Side-chain replacements in a nanobody against a lactose-specific EIIA protein

The target is the PTS system lactose-specific EIIA component: MESHEKTAFEIIAAAGDSFSLLIEAMKWAREGDFEKAEFKVKEADEILIKAHRLQTEIIVSETRGEKLEFSALLVHAQDHLMNAMLAKPFVLEIINLYKRLAQERGGK

The starting nanobody, numbered sequentially along its chain, is: DVQLVESGGGLVQAGGSLRLSCAASGFILSDYANYWGRQAPGKGREWVSGIIASGAYTAYASSVKGRFTISRDNAKNTLYLQMNNLKPEDTALYYCAREERFAGIADTYWGQGTQVTVSS

Computed backbone of the complex, before any changes:
């Protein structure tokens, strides 16, 4: 029980860190610094993979017949993780739009 | 007791090379993304290069790409910046940084910096 609460907290923190980095990546892309924007995306992705592994450990425990007590904290943690995972593809598309916008202005 | 100590700066002729070091204590460098930044006289701070925690990805500002190389020695807990083909425009105080994040809130630790002066 105590370890599941710690895992949920770690997922919340990592998902927040990843989301914050994705927002920063869009800022740098908007300002035309695409190298720094991509660096922030890679940093966010590394953190997101780590958070997803923590969630997977819980799922694997449940499929092996270990009983997991329902927890609002775990549900909340999974919501944060899903939000960050959804944000990634949208942020990538927005960065691509900024790249195309910068290329069209420079190419014309 | 987190500390970042830069070294290896100095005076160098244009076209020359320098290798900067950043010795970390109080934490493990590879647990975090690490950066080199610089600040020229009368200018704001400029991000120069970064390496993600795993070391699998590095990036460079366009002004230094192809001339500078970031690396990290995990056994020595030390970050490096190899600077080749130096130009007078590279004159700046160079510092390393670690960005700490918790729940989406960022806090950055910097060293005091090492001066690089490139004479024409």
């Amino acid at each position: 029980m105590e370890s599941h609460e710690k895992t949920a907290f770690e997922i919340i923190a990592a998902a927040g860190d990843s989301f914050s980095l994705l927002i920063e990546a869009m800022k740098w892309a908007r300002e035309g610094d695409f190298e720094k924007a991509e660096f922030k995306v890679k940093e966010a992705d590394e953190i997101l993979i780590k958070a997803h592994r923590l969630q997977t450990e819980i799922i694997v425990s449940e499929t092996r017949g270990e009983k997991l007590e329902f927890s609002a904290l775990l549900v909340h943690a999974q919501d944060h993780l899903m939000n960050a995972m959804l944000a990634k593809p949208f942020v990538l598309e927005i960065i691509n739009l900024y790249k195309r916008l910068a290329q069209e202005r420079g190419g014309k | 007791d987190v500390q970042l100590v830069e070294s290896g700066g100095g005076l160098v002729q244009a076209g020359g090379s320098l290798r900067l070091s950043c010795a970390a204590s109080g934490f493990i460098l590879s647990d975090y993304a690490n950066y080199w930044g610089r600040q020229a006289p009368g200018k704001g701070r400029e991000w120069v290069s970064g390496i993600i925690a795993s070391g699998a990805y590095t990036a460079y500002a366009s002004s230094v790409k192809g001339r500078f190389t970031i690396s990290r020695d995990n056994a020595k807990n030390t970050l490096y910046l190899q600077m080749n083909n130096l130009k007078p425009e590279d004159t700046a105080l160079y510092y390393c940084a670690r960005e700490e994040r918790f729940a989406g809130i960022a806090d950055t630790y910097w060293g005091q910096g090492t001066q690089v002066t490139v004479s024409s």

Every structure and binding outcome here comes from prediction rather than measurement.

Q: Nanobody I52 rests on target F39, K42, E43 and E46, A103 makes a backbone hydrogen bond to target D17, and A106 has no lasting contact. Is I52L/A103F/A106I predicted to bind more strongly than the start, or more weakly?

A: More strongly, so it becomes the running best. L52 keeps the same partners, F103 adds packing on target I12 and A13, and I106 grazes target S20 and E24. Covering the nonpolar I12/A13 patch plausibly helps, though no replacement is tested alone.

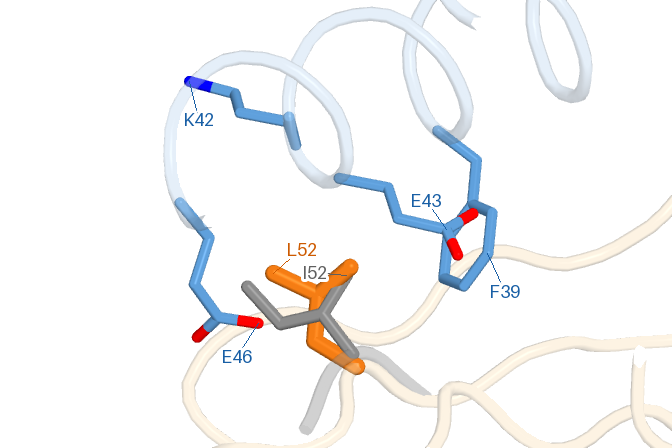
I52L, with the old side chain gray, the new one orange, and target F39, K42, E43 and E46 blue. Here and below, any dashes link polar atoms that lie close in one sampled model; the text follows the consensus of the predictions, so the two can differ.

Q: Nanobody L52 lies against target F39, K42, E43 and E46, T58 has no steady partner, and I106 only brushes the target. Would L52T/T58K/I106A be a stronger or weaker candidate?

A: Neither; predicted binding is about equal, and the running best stays. T52 gives up target E43 but hydrogen-bonds to E46, perhaps offsetting the lost packing. K58 and A106 make no lasting contact.

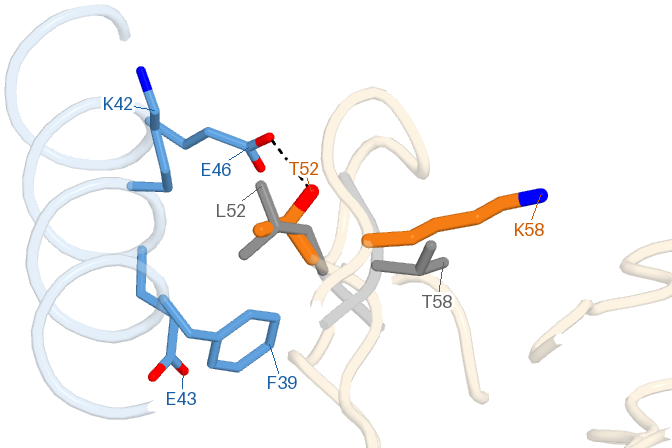
L52T/T58K with target F39, K42, E43 and E46.

Q: Nanobody A56 has no steady partner. R101 touches target D17 and L21, hydrogen-bonds to S20 and pairs with E24, but lies near the like-charged K40. Is A56S/R101K bad news for binding?

A: No, good news: predicted binding rises, and both replacements carry forward. S56 hydrogen-bonds to target E46. K101 packs against target D17 and I47 and forms a salt bridge with E43, while nanobody I106 settles onto target S20, L21 and E24. The new bond, the relocated charge and the room left for I106 may all contribute.

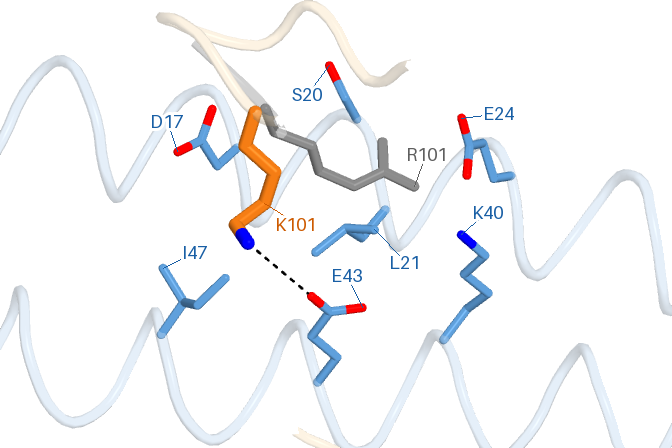
R101K among target D17, S20, L21, E24, K40, E43 and I47.

Q: Nanobody Y35 touches target F39 and hydrogen-bonds to K40, while Y57 covers target E38, F39 and K42. True or false: Y35M/Y57R is predicted to bind less tightly than the running best.

A: True, far less tightly, and no reliable binding arrangement emerges. Two aromatic rings leave target F39, and arginine may repel target K42.

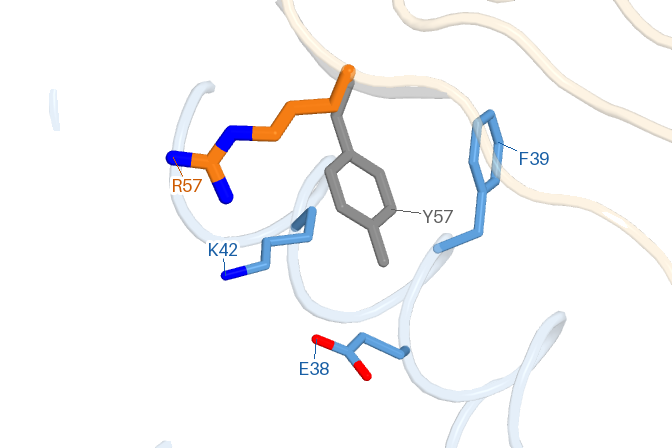
Y57R laid onto the earlier pose, beside target E38, F39 and K42.

Q: Nanobody D31 has no steady partner, K101 meets target D17, E43 and I47, and F103 covers target I12 and A13. Which better describes D31T/K101R/F103A: a stronger predicted binder, or a weaker one?

A: A far weaker one. A103 keeps its backbone bond to target D17 but uncovers the nonpolar patch. R101 returns to target E24, near K40, and T31 stays uninvolved. Nanobody Y35 and S56 also lose contacts, suggesting a disturbance across the interface.

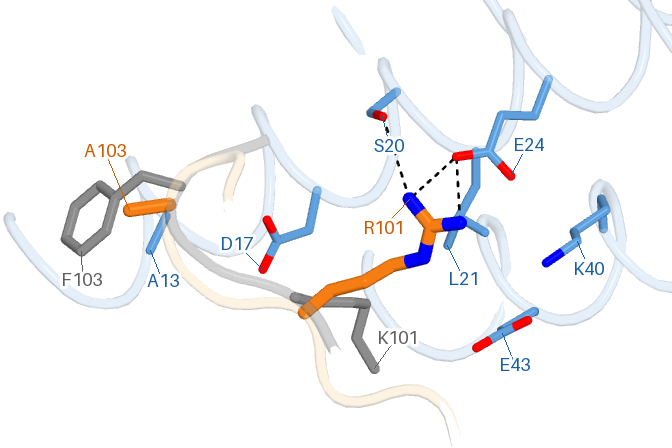
K101R/F103A with target A13, D17, E24, K40 and E43.

Q: Nanobody G50 grazes target F39, L52 contacts target F39, K42, E43 and E46, and F103 covers target I12 and A13. Would G50L/L52K/F103V be a stronger or weaker candidate?

A: Much weaker, by prediction, with no dependable placement on the target. Leucine may crowd target F39, lysine brings charge into a packed site, and valine has less reach than phenylalanine.

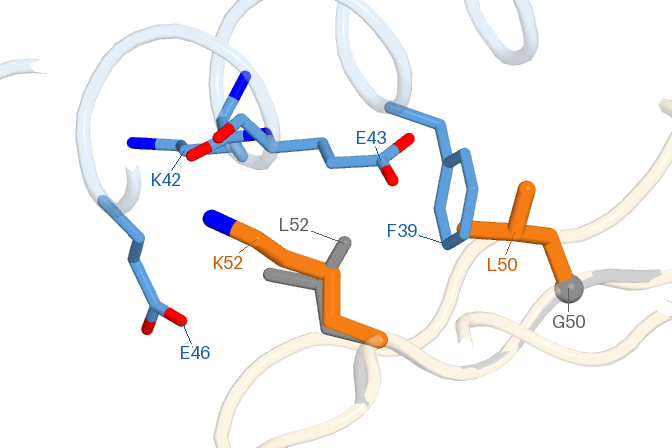
G50L/L52K laid onto the earlier pose, with target F39, K42, E43 and E46.

Q: Nanobody I51 skims target F39, and I106 rests on target S20, L21 and E24. Is I51M/I106R bad news for binding?

A: Yes, predicted binding suffers greatly, and the complex is too uncertain to read contacts from. Arginine could in principle pair with target E24, but may be a poor substitute for compact nonpolar packing on L21. M51 could share the blame.

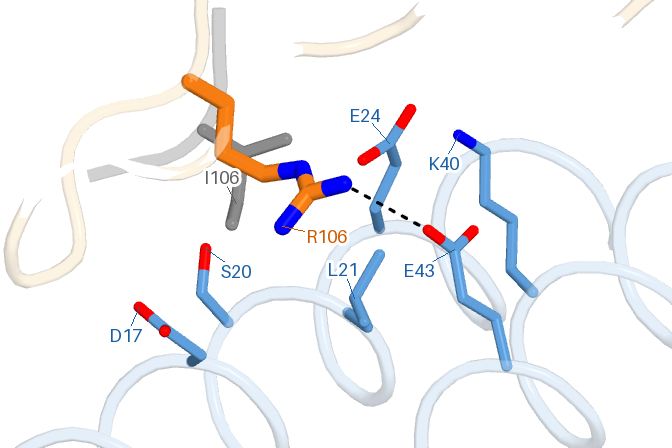
I106R near target S20, L21, E24 and K40.

Q: Nanobody Y57 lies on target E38, F39 and K42, and I106 on target S20, L21 and E24. True or false: Y57V/I106H is expected to bind less tightly than the running best.

A: True, by a large margin, and the nanobody finds no convincing position. Losing a broad ring at one site and adding polarity at another probably weakens both patches.

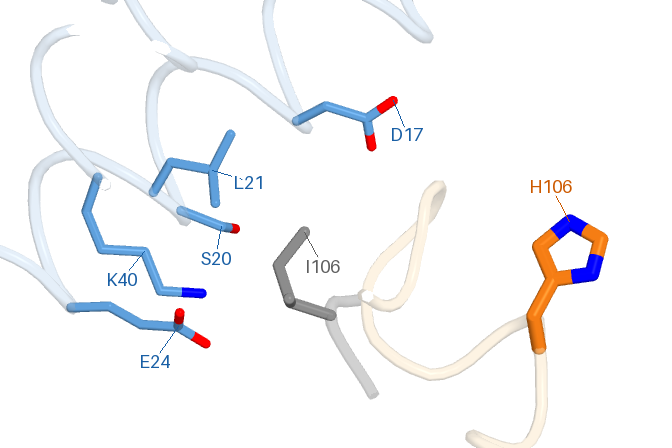
I106H laid onto the earlier pose, near target S20, L21 and E24.

Q: Nanobody I51 brushes target F39, S56 hydrogen-bonds to target E46, and F103 meets target I12, A13 and D17. Is I51L/S56M/F103Y better described as a stronger predicted binder, or a weaker one?

A: A much weaker one. L51 changes little, but M56 loses the hydrogen bond. Y103 shifts to target G16, its backbone now bonding to S20. The added hydroxyl may suit the nonpolar patch poorly, though its effect cannot be separated from the others.

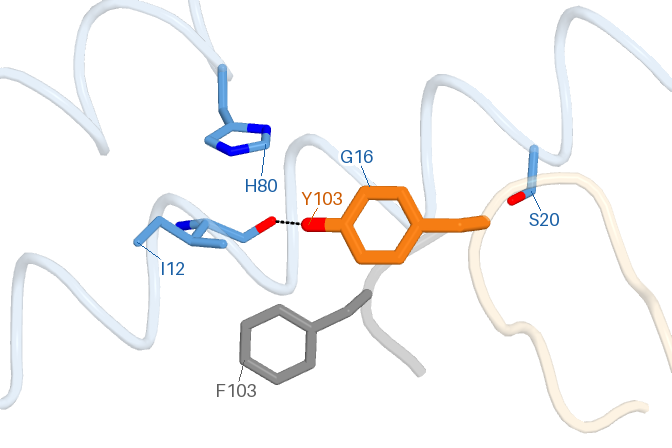
F103Y with the old binder laid onto the new pose, showing target I12, G16, S20 and H80.

Q: Nanobody A33 and A59 both touch target F39, while K101 meets target D17, E43 and I47. Would A33T/A59V/K101R be a stronger or weaker candidate?

A: Stronger, the prediction suggests, and it becomes the running best. Both small residues keep target F39, with T33 adding a hydrogen bond to target E43 and V59 reaching target E35. R101 now forms salt bridges with target D17 and E43, and framework W47 gains target W28 and D33. Arginine's value seems to depend on where its surroundings let it point.

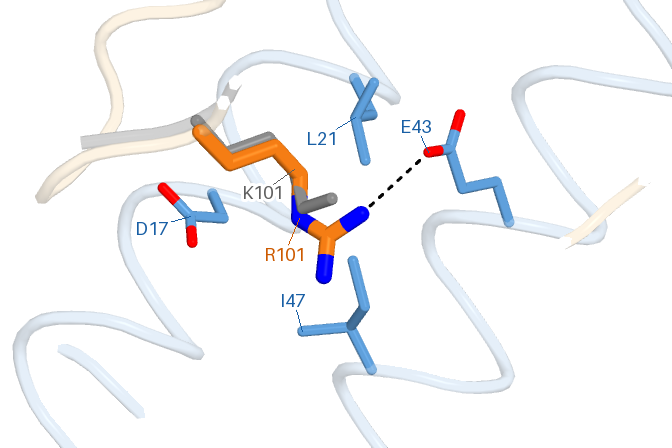
K101R among target D17, L21, E43 and I47.

Q: Nanobody Y57 and V59 both press on target F39 and its neighbors, and R101 bridges target D17 and E43. Is Y57P/V59W/R101L bad news for binding?

A: Yes, predicted binding falls sharply, leaving no trustworthy pose. Leucine cannot form salt bridges, proline may distort the backbone, and tryptophan may be too bulky here.

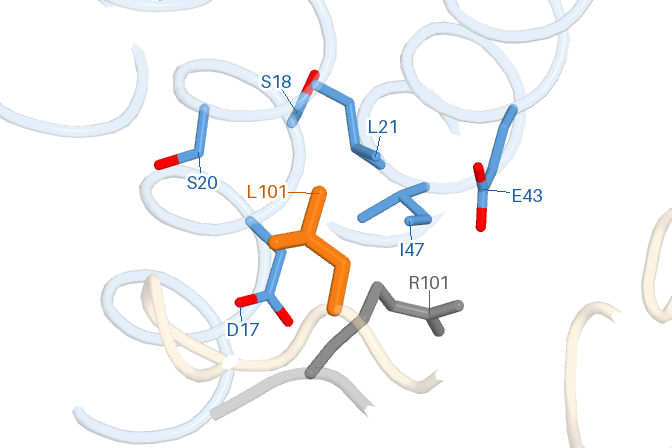
R101L laid onto the earlier pose, near target D17, L21, E43 and I47.

Q: Nanobody I28 has no lasting contact, V59 touches target E35 and F39, and I106 covers target S20, L21 and E24. True or false: I28L/V59A/I106R is predicted to bind less tightly than the running best.

A: True, far less tightly. L28 stays uninvolved, A59 keeps only target F39, and nanobody W47 loses target W28. R106 finds no steady partner despite target E24 nearby, so it appears to surrender packing for nothing.

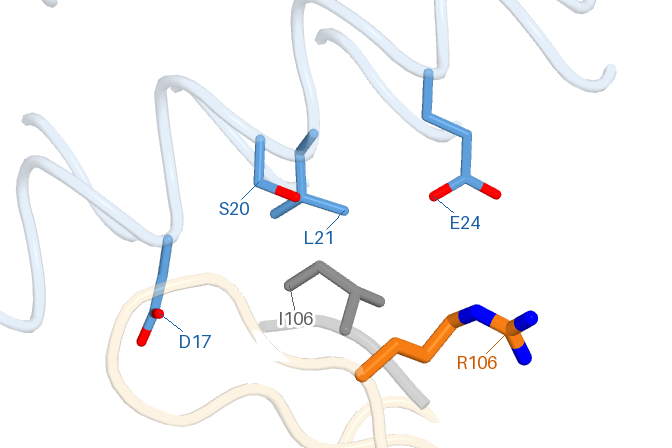
I106R beside target D17, S20, L21 and E24.

Q: Nanobody T33, L52 and V59 surround target F39, and T33 hydrogen-bonds to target E43. Which better describes T33S/L52T/V59A: a stronger predicted binder, or a weaker one?

A: A far weaker one. S33 keeps its hydrogen bond and T52 adds one to target E46, but A59 loses target E35, and nanobody W47 loses target W28 and its bond to D33. L52T appeared earlier in a neutral variant, so V59A or the combined loss of bulk seems the likelier cause.

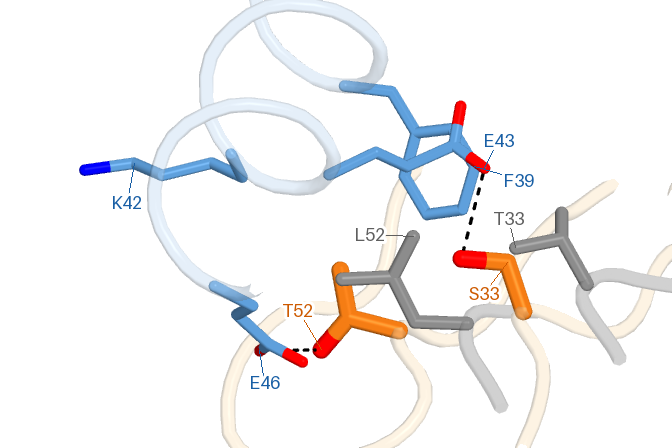
T33S/L52T with target F39, K42, E43 and E46.

Q: Nanobody T33 and S56 hydrogen-bond to target E43 and E46 respectively, and T58 skims target F39. Would T33A/S56A/T58K be a stronger or weaker candidate?

A: Weaker, as modelled. A33 still packs on target F39 and E43, A56 only grazes target E46, and K58 has no steady partner. Removing the hydroxyls probably explains the decline, even though nanobody Y35 picks up a bond to target E43.

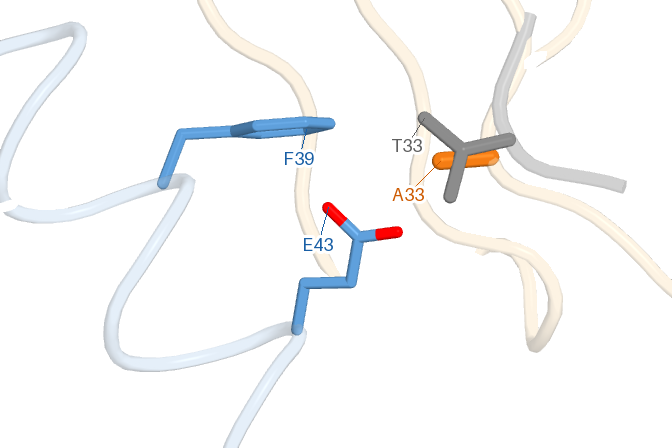
T33A beside target F39 and E43.

Q: Nanobody T33 hydrogen-bonds to target E43, while F103 covers target I12 and A13 and bonds to D17 through its backbone. Is T33A/F103A bad news for binding?

A: Yes, predicted binding suffers badly. A33 loses its hydrogen bond, and A103 holds no lasting contact. The previous variant also carries T33A and falls less, which points to the missing ring as a major cost.

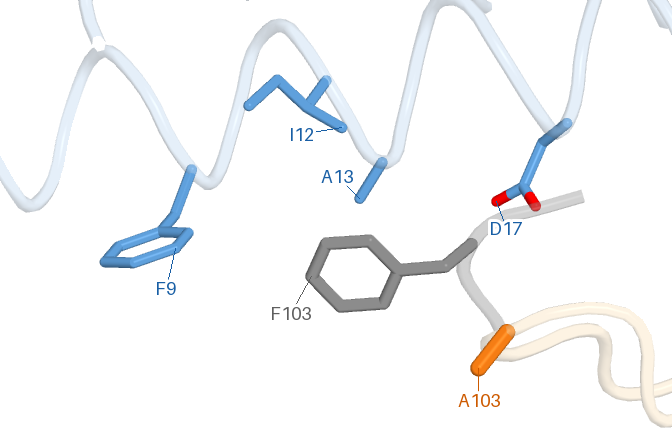
F103A with target F9, I12, A13 and D17.

Q: Nanobody Y35 touches target K36 and F39 and bonds to K40, V59 meets target E35 and F39, and the G104 backbone bonds to target D17 and S20. True or false: Y35F/V59T/G104P is expected to bind less tightly than the running best.

A: True, much less tightly. F35 and T59 retain only target F39, and P104 merely brushes target S20. Phenylalanine lacks the hydroxyl and proline the backbone NH, so lost hydrogen bonds likely contribute.

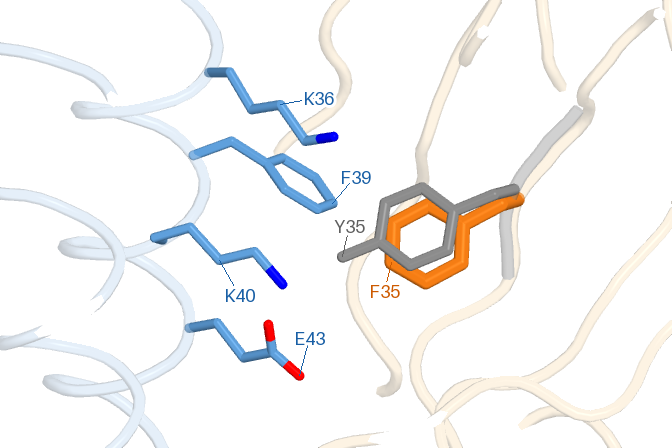
Y35F among target K36, F39, K40 and E43.

Q: Nanobody L52 rests on target F39, K42 and E43, R101 pairs with target D17 and E43, and F102 grazes target D17. Is L52D/R101W/F102H a stronger predicted binder, or a weaker one?

A: A far weaker one, with no credible docking position. Adding a negative charge and removing a positive one probably both work against binding to this acidic stretch.

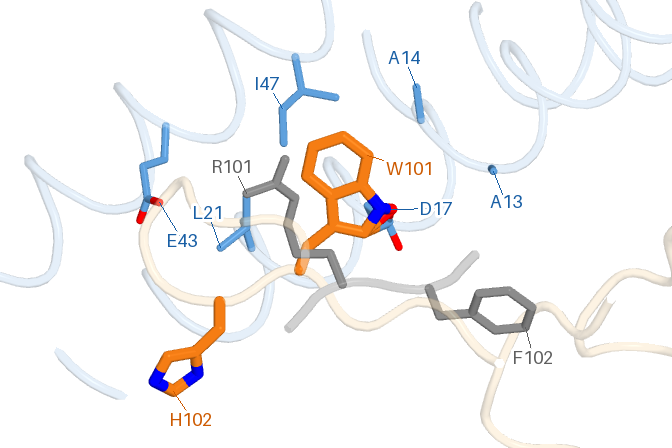
R101W/F102H near target A13, D17, L21, E43 and I47.

Q: Nanobody T33 touches target F39 and hydrogen-bonds to E43, and I106 covers target S20, L21 and E24. Would T33V/I106A be a stronger or weaker candidate?

A: Weaker, by prediction. V33 packs without the hydrogen bond, and A106 loses contact. Nanobody R101 abandons its salt bridges with target D17 and E43 for the vacated site around E24, suggesting that I106 and T33 help orient it.

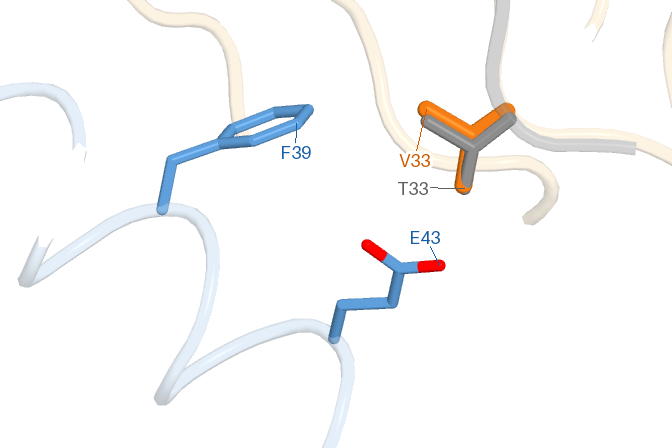
T33V beside target F39 and E43.

The overall best carries A33T/I52L/A56S/A59V/A103F/A106I and is predicted to bind far better than the start, with a confidently modelled interface: DVQLVESGGGLVQAGGSLRLSCAASGFILSDYTNYWGRQAPGKGREWVSGILASGSYTVYASSVKGRFTISRDNAKNTLYLQMNNLKPEDTALYYCAREERFFGIIDTYWGQGTQVTVSS

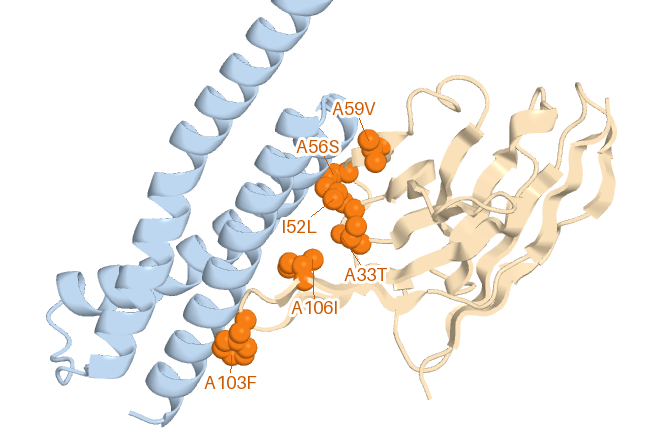
The final complex, with the target pale blue, the nanobody pale orange, and side chains that differ from the start as orange spheres.

The predictions favor a snug enclosure of target F39 by nanobody T33, Y35, L52, Y57 and V59, mixing aromatic rings with medium-sized branched side chains. They also favor two nonpolar contacts from CDR3: phenylalanine at 103 over target I12 and A13, and isoleucine at 106 against target S20, L21 and E24.

Around this packing, the favored design offers hydroxyls at 33, 35 and 56 to target E43, K40 and E46 respectively. It keeps glycine at 104 for backbone bonds to target D17 and S20, and a positive side chain at 101 directed toward target E43.

Predicted binding generally falls when variants shrink the packing residues, put charge at 52, 57 or 106, add much bulk at 50 or 59, or remove the charge at 101. Because the replacements come in groups, each single-position preference remains an inference.